A binder for this site on a bacterial PadR-family DNA-binding transcriptional regulator has to deal with mixed chemistry. Aromatic rings lie among positively charged side chains, across helices, strands and loops, and covering the rings risks burying the charges without partners.

Target sequence: MDKLFQSLLTELRRGSLTLAVLSQLWDQKYGYSLVQSLDQLGISIEQNTLYPLLRRLEKQGLVTSTWDTSENRPRKYYQLSQYGQEVYHQLKKEWIDQTEKLNKVLNKGDVEDEFS

Starting design, a 124-residue nanobody (VHH): EVQLLESGGGEVQPGGSLRLSCAASGFTISDANMSWYRQAPGKQREWVSYIDEDGVLLYAESVKGRFTISRDNAKNTLYLQMSSLRAEDTAVYYCAKEPNETLGDPDDEKLAVWGQGTLVTVKP

In silico complex, binder last:
């Protein structure tokens, strides 16, 4: 049960993590500040999950990055690209629509016993 | 164990050139994010140059156009080619293996692996 529940929980959360990350990149953030920003919103993400996601989003053109070398160490900042902003808006609308549909199903009273 | 050994330091005249080497063992240098740092007497250690696994090259403003970072993957060695040297470049130069991520984490310096340094002296 614990392994099955954790696997199902991971599946439940997978699609929303991308949306959460994109939501925080309207202004420039470096990776550490992005981890802190998400954590303050109740979304804990490990660095070994976040950085592969950011690299993928950059490769897909949804996020751009710039280096700042004006400090004692170089720092890489991320921000939504123009295309990323457009995709974010579409994903947000789709999330809201799917959530409304799901809530109607759940509110019919045929809910399996699960943690929340 | 990860180890870094710098060499190539010495005395040089102003306007001269010098190439520093950093032999790496315990890891593959082309898979790592590597930097050069320097520390002049009585000053804090300062970042000089960076190369990452994707081949991105970065330089501190004070050395841009004069220093070139490179690596030789067959020798597992990092280089810093220094030219147009000035008295202000006198320092102990350190090779560093950075943590895998460029996060701006306050603890990155503690997590880096450091060489023992090689002294560069630019004569007056």
């Amino acid at each position: 049960m614990d392994k099955l529940f954790q696997s199902l929980l991971t599946e439940l959360r997978r699609g929303s993590l991308t949306l959460a990350v994109l939501s925080q990149l309207w202004d420039q953030k470096y990776g550490y500040s992005l981890v802190q920003s998400l954590d303050q919103l109740g979304i804990s993400i490990e660095q070994n999950t976040l950085y592969p996601l950011l690299r993928r989003l950059e490769k897909q053109g949804l996020v751009t990055s710039t280096w700042d070398t004006s400090e004692n160490r170089p720092r890489k900042y991320y921000q939504l690209s123009q295309y990323g902003q457009e995709v974010y808006h579409q994903l947000k609308k789709e999330w809201i629509d799917q959530t409304e549909k799901l809530n109607k199903v759940l509110n019919k009273g045929d809910v399996e016993d699960e943690f929340s | 164990e990860v180890q870094l050994l710098e060499s190539g330091g010495g005395e040089v005249q102003p306007g001269g050139s010098l190439r520093l080497s950093c032999a790496a063992s315990g890891f593959t240098i082309s898979d790592a994010n590597m930097s050069w740092y320097r520390q002049a007497p009585g000053k804090q250690r300062e970042w000089v140059s960076y190369i990452d696994e994707d081949g991105v090259l970065l330089y501190a403003e004070s050395v841009k156009g004069r220093f070139t970072i490179s690596r030789d993957n067959a020798k597992n060695t990092l280089y810093l080619q220094m030219s147009s040297l000035r008295a202000e470049d006198t320092a102990v130069y350190y090779c560093a293996k950075e943590p895998n991520e460029t996060l701006g984490d306050p603890d990155d310096e503690k997590l880096a692996v450091w060489g023992q340094g090689t002294l560069v002296t630019v004569k007056p």

All structures and binding effects here are computed predictions, not measurements. Numbering is sequential along each chain and follows no antibody scheme. Mutations are always in the binder, and each candidate is built on and compared with the best design so far.

## Candidate 1

The model says Y50L/L58K/E101L strengthens the interface. In CDR3, Glu101 only grazes target Tyr51, whereas Leu101 nestles against target Gly31, Gln47, Leu50 and Tyr51, plausibly burying nonpolar surface. In CDR2, binder Leu50 keeps the contact with target Trp67 and adds Pro74, while Lys58 retains the old leucine's partners. All three mutations are carried forward, and their contributions cannot be separated here.

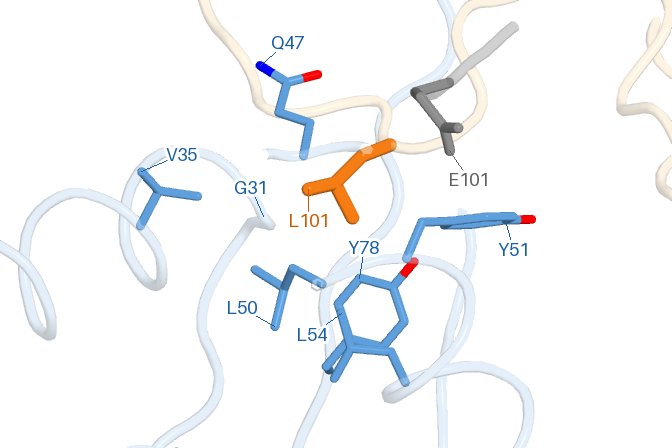
E101L, with the old side chain gray, the new one orange, and target residues including Gly31, Gln47, Leu50 and Tyr51 blue. Dashes in these pictures mark polar contacts in a single prediction; only those that persist from model to model count as bonds in the text.

## Candidate 2

When L101E/L103Q/P106A is modeled, the complex is essentially unaffected. The Leu101 contacts vanish, but Glu101 forms a backbone hydrogen bond with target Tyr32 and rests against Lys76 and Tyr78. Binder Gln103 takes over target Gln47, and binder Thr102 covers target Leu50 and Tyr51, so rearrangement may compensate. The mutations are not kept.

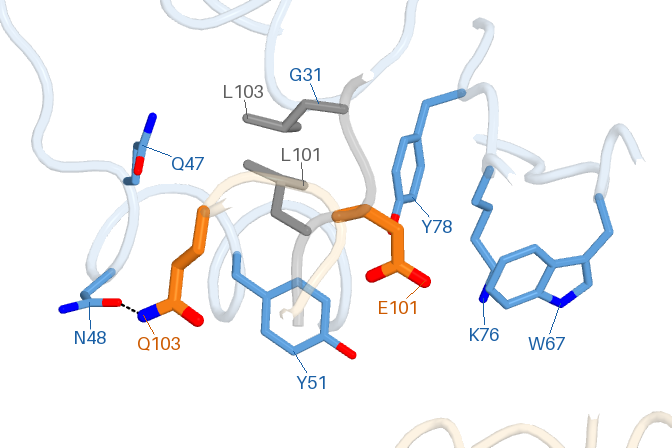
L101E/L103Q with target Gln47, Tyr51, Lys76 and Tyr78.

## Candidate 3

E53R/L101F yields a binder predicted to be looser. Phe101 touches the same residues as leucine. In CDR2, however, Glu53 loses its salt bridge to target Arg55, and Arg53 brings a like charge close to it. Repulsion is a likely cost, although the phenylalanine may contribute.

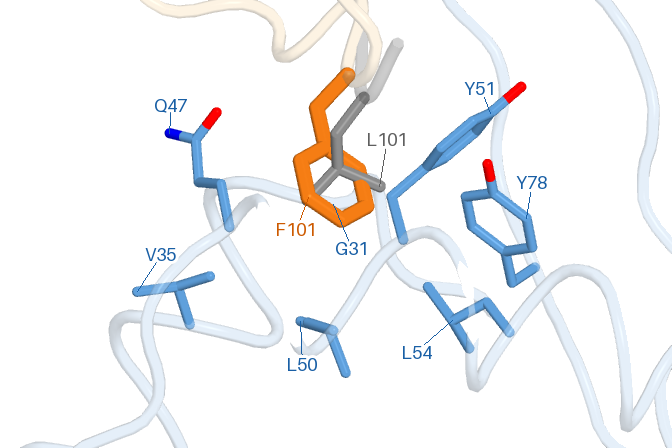
L101F with target Gly31, Gln47, Leu50 and Tyr51.

## Candidate 4

In mutant D52L/E53L/K58N, predicted binding is greatly diminished. The model cannot place this binder reliably, so its new contacts are unknown. Leucine side chains cannot supply hydrogen bonds or salt bridges, which may matter where binder Asp52 meets target Trp67 and binder Glu53 meets target Tyr51 and Arg55.

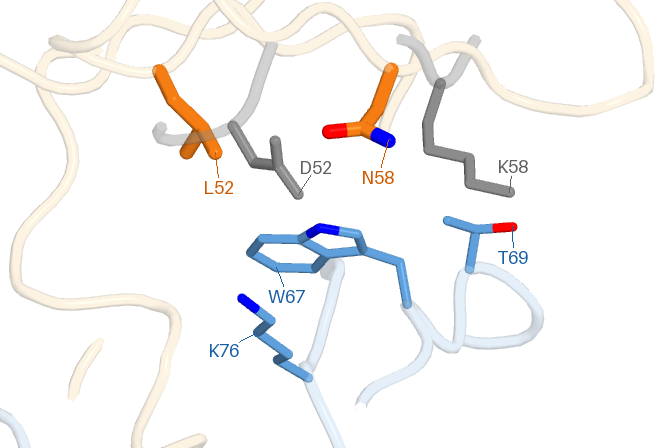
D52L/K58N with target Trp67, Thr69 and Lys76.

## Candidate 5

What K58R/E98N/L103G produces in the model is roughly unaltered binding. Arg58 lies against target Trp67 and Thr69 just as lysine does. Positions 98 and 103 have at most marginal contact before and after, so little seems to be at stake. Candidate 1 remains the best design so far.

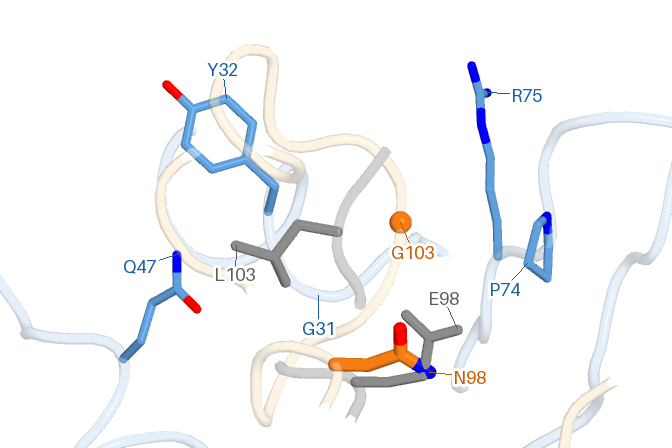
E98N/L103G with target Tyr32, Pro74 and Arg75.

## Candidate 6

The computed verdict on L50Y/L101E is sharply reduced binding. Both positions revert to their starting residues, removing leucines that cover target Trp67 and Pro74 and the patch around Tyr51, and no dependable pose emerges. Since Glu101 is tolerated in candidate 2, either Tyr50 or the different CDR3 context may make the difference.

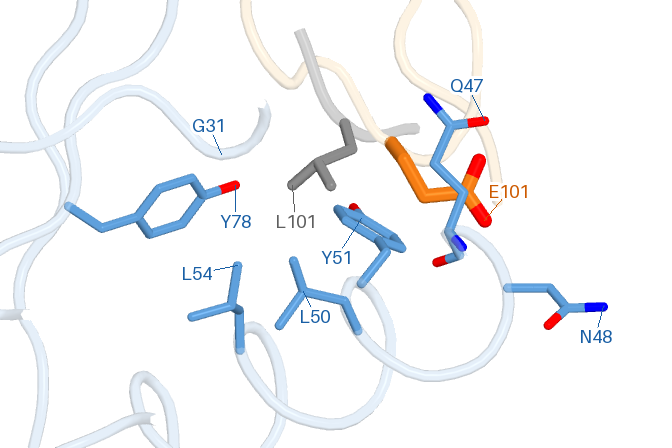
L101E with target Gly31, Gln47, Leu50 and Tyr51.

## Candidate 7

The model says V56W/L101K weakens the interface. Of the leucine's target partners, Lys101 holds only Tyr51, and Trp56 finds no lasting contact. Binder Leu50 also slips off target Pro74. New hydrogen bonds elsewhere in CDR3 apparently fail to repay the lost packing.

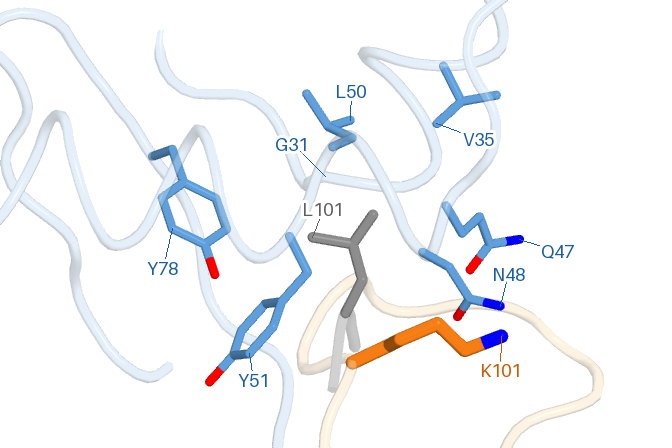
L101K with target Gly31, Gln47, Leu50 and Tyr51.

## Candidate 8

When S35A/N100V/L101W is modeled, the complex is destabilized. Val100 gives up the contact that Asn100 makes with target Tyr51, and CDR1 position 35 loses a faint touch on target Pro74. Trp101 reaches only target Tyr51, suggesting that its ring is too bulky to settle where leucine does.

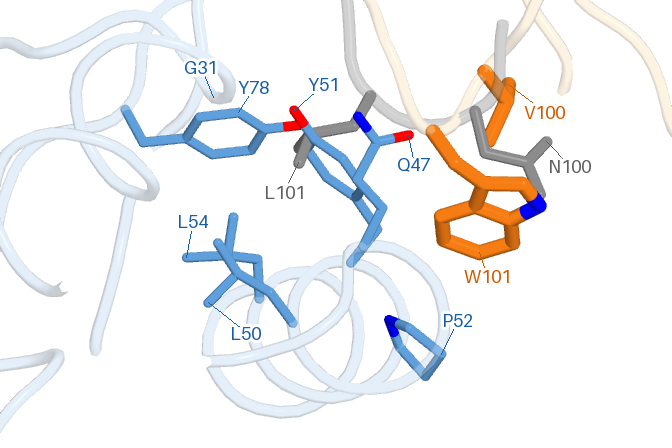
N100V/L101W with target Gln47, Leu50 and Tyr51.

## Candidate 9

Applied to this binder, K58L/L103P yields tighter predicted binding. Leu58, the starting residue, stays on target Trp67 but lets go of Thr69. Pro103, like the leucine before it, only brushes the target. The contacts do not explain the gain, though proline might stiffen CDR3 in a useful shape. Both mutations are carried forward into the new best design so far.

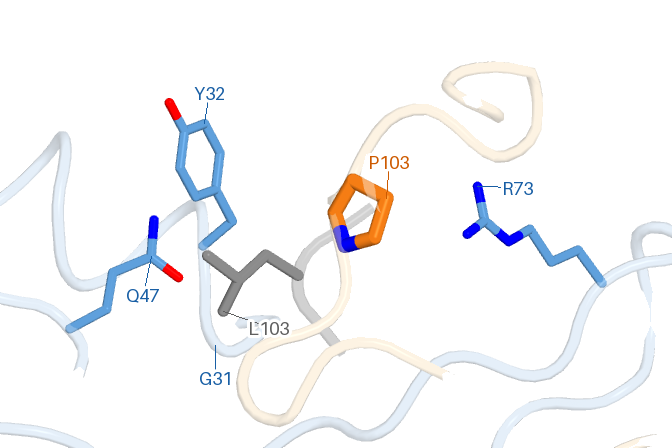
L103P with target Gly31, Tyr32, Gln47 and Arg73.

## Candidate 10

Mutant P99W/T102Y shows diminished binding in the model. Binder Thr102 ties CDR3 to the target through hydrogen bonds with the backbone of Tyr32 and Lys76. Tyr102 trades these for packing against target Gly31, Tyr32 and Val35, while Trp99 reaches target Gln47. The added packing seems a poor exchange for those bonds.

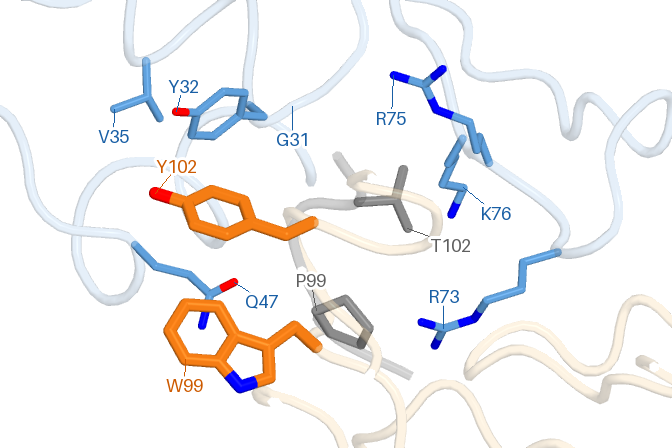
P99W/T102Y with target Gly31, Tyr32, Val35 and Gln47.

## Candidate 11

What D54W/L101Y/T102D produces is much weaker predicted binding. Trp54 abandons the salt bridge with target Arg55 for contacts with target Glu58 and Lys59. Tyr101 hydrogen-bonds to target Gln47 but misses target Gly31 and Leu50. Asp102 pairs with target Arg75 yet loses the bonds to the target backbone. Any of these losses could contribute.

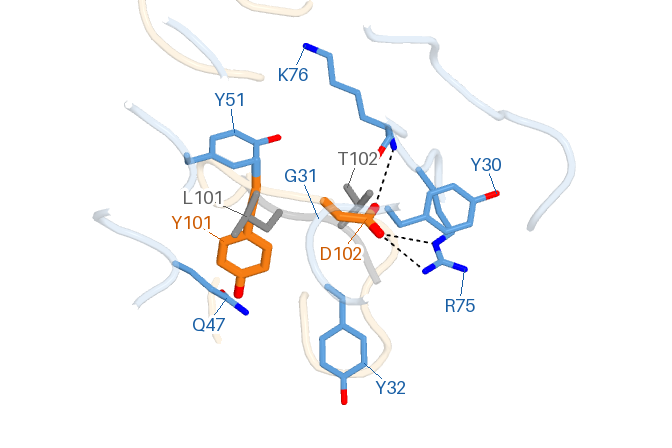
L101Y/T102D with target Tyr32, Gln47, Tyr51 and Arg75.

## Candidate 12

The model's verdict on D54E/P99Y/T102A is greatly reduced binding. Glu54 keeps the negative charge but loses the salt bridge to target Arg55, which suggests that side-chain length matters. Ala102 touches target Tyr32 without threonine's hydrogen bonds. Tyr99 meets target Gln47 and binder Glu53 gains a salt bridge to target Lys76, apparently without offsetting the losses.

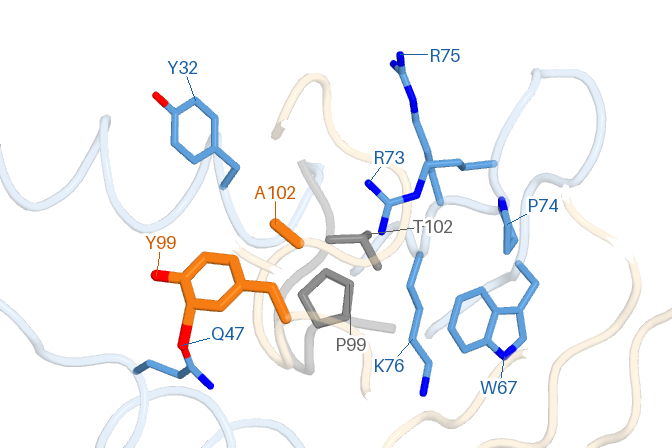
P99Y/T102A with target Tyr32, Gln47, Arg75 and Lys76.

## Candidate 13

The model says T102H/A112Q leaves the interface about as strong as before. His102 preserves the hydrogen bonds to the backbone of target Tyr32 and Lys76 and adds others to Gly31 and Pro74. Gln112 stays peripheral. Binder Glu98 loses its salt bridge with target Arg73, perhaps cancelling the gains. Neither mutation is kept.

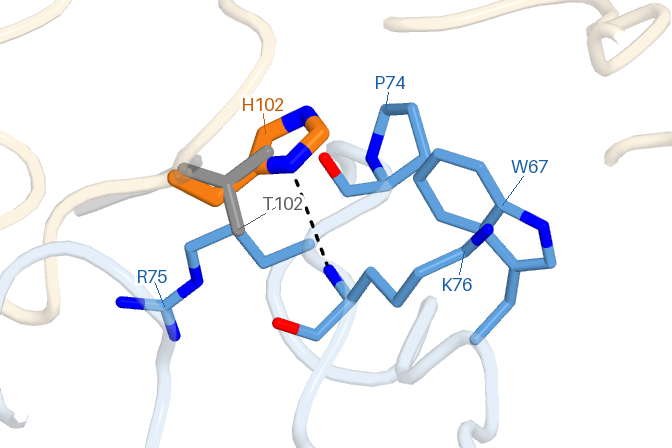
T102H with target Trp67, Pro74, Arg75 and Lys76.

## Candidate 14

When N100P/L101T is modeled, the complex is strongly destabilized. The smaller Thr101 no longer reaches target Gly31 or Leu50. Pro100 scarcely meets target Tyr51, and binder Glu53 loses its hydrogen bond and packing with that tyrosine. The hold around this ring appears to loosen as a unit.

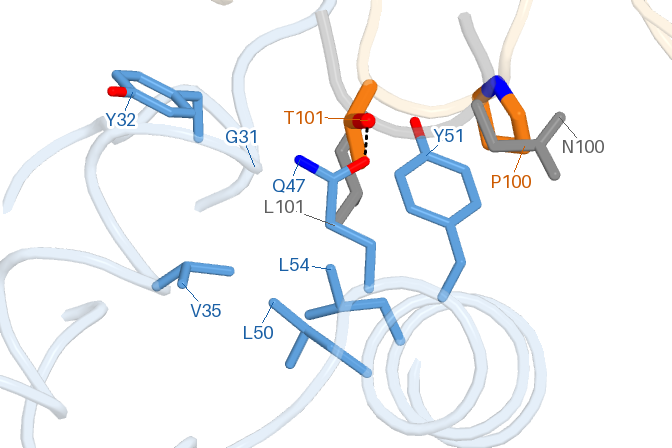
N100P/L101T with target Gly31, Gln47, Leu50 and Tyr51.

## Candidate 15

E53I/E98R/G104H yields a looser binder in the model. Ile53 and Arg98 forfeit salt bridges to target Arg55 and Arg73, respectively. His104 gains contacts with target Tyr30 and Tyr32 but lacks glycine's backbone hydrogen bond to target Arg75. The lost polar pairings probably outweigh the additions.

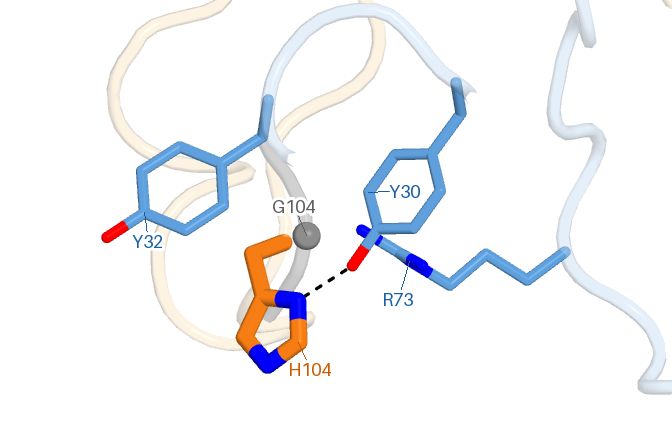
G104H with target Tyr30, Tyr32 and Arg73, the old binder superimposed on the new pose.

## Candidate 16

For mutant L50M/G104Y/E109Y, computed binding is diminished. Met50 keeps target Trp67 and Pro74, and position 109 remains at the fringe. The clearest change is that Tyr104 leans on target Arg75 without the backbone hydrogen bond, possibly because a large ring displaces the loop.

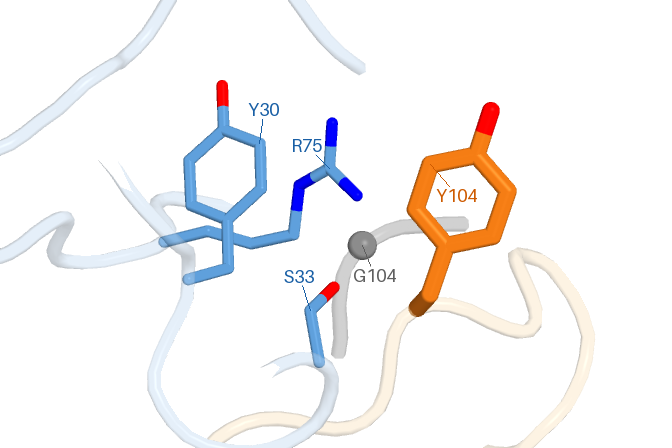
G104Y with target Tyr30, Ser33 and Arg75.

## Candidate 17

What N100D/G104A produces is essentially unaltered predicted binding. Asp100, similar in shape to asparagine, still lies against target Tyr51. Ala104 keeps the backbone hydrogen bond to target Arg75 and touches Tyr30, so there seems to be room for a methyl group. The mutations are not adopted.

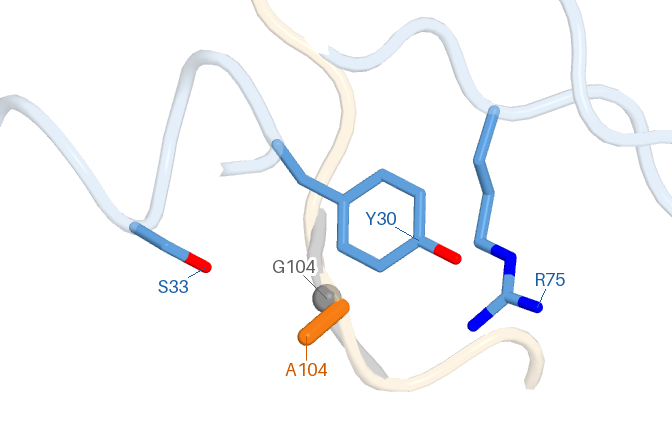
G104A with target Tyr30, Ser33 and Arg75.

## What the predictions favor

The best design overall is candidate 9, which differs from the start by Y50L/E101L/L103P. It is predicted to bind far better than the starting design, with moderate confidence in the modeled interface.

Final sequence: EVQLLESGGGEVQPGGSLRLSCAASGFTISDANMSWYRQAPGKQREWVSLIDEDGVLLYAESVKGRFTISRDNAKNTLYLQMSSLRAEDTAVYYCAKEPNLTPGDPDDEKLAVWGQGTLVTVKP

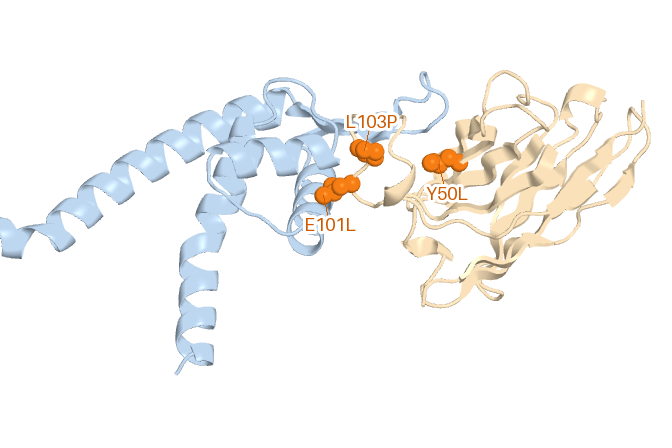
The whole final complex, with the target pale blue, the binder pale orange and the side chains that differ from the start as orange spheres.

Because every candidate combines mutations, preferences at single positions are inferences. The predictions favor medium-sized nonpolar side chains on the target's aromatic patches: binder Leu101 beside target Tyr51, and binder Leu50 and Leu58 on target Trp67. Around them, they favor acidic residues, with binder Asp52 bonding to target Trp67, binder Glu53 and Asp54 pairing with target Arg55, and binder Glu98 with target Arg73.

In the rest of CDR3, they favor Asn or Asp at 100, Thr or His at 102 to hold the target backbone, Pro at 103, and Gly or Ala at 104. They argue against a positive charge facing target Arg55, removing or lengthening the CDR2 acids, and bulky rings at 99, 101 or 104. Lys and Thr at 101 also appear only in poorer candidates, and Glu there is tolerated only when neighboring residues take over the packing.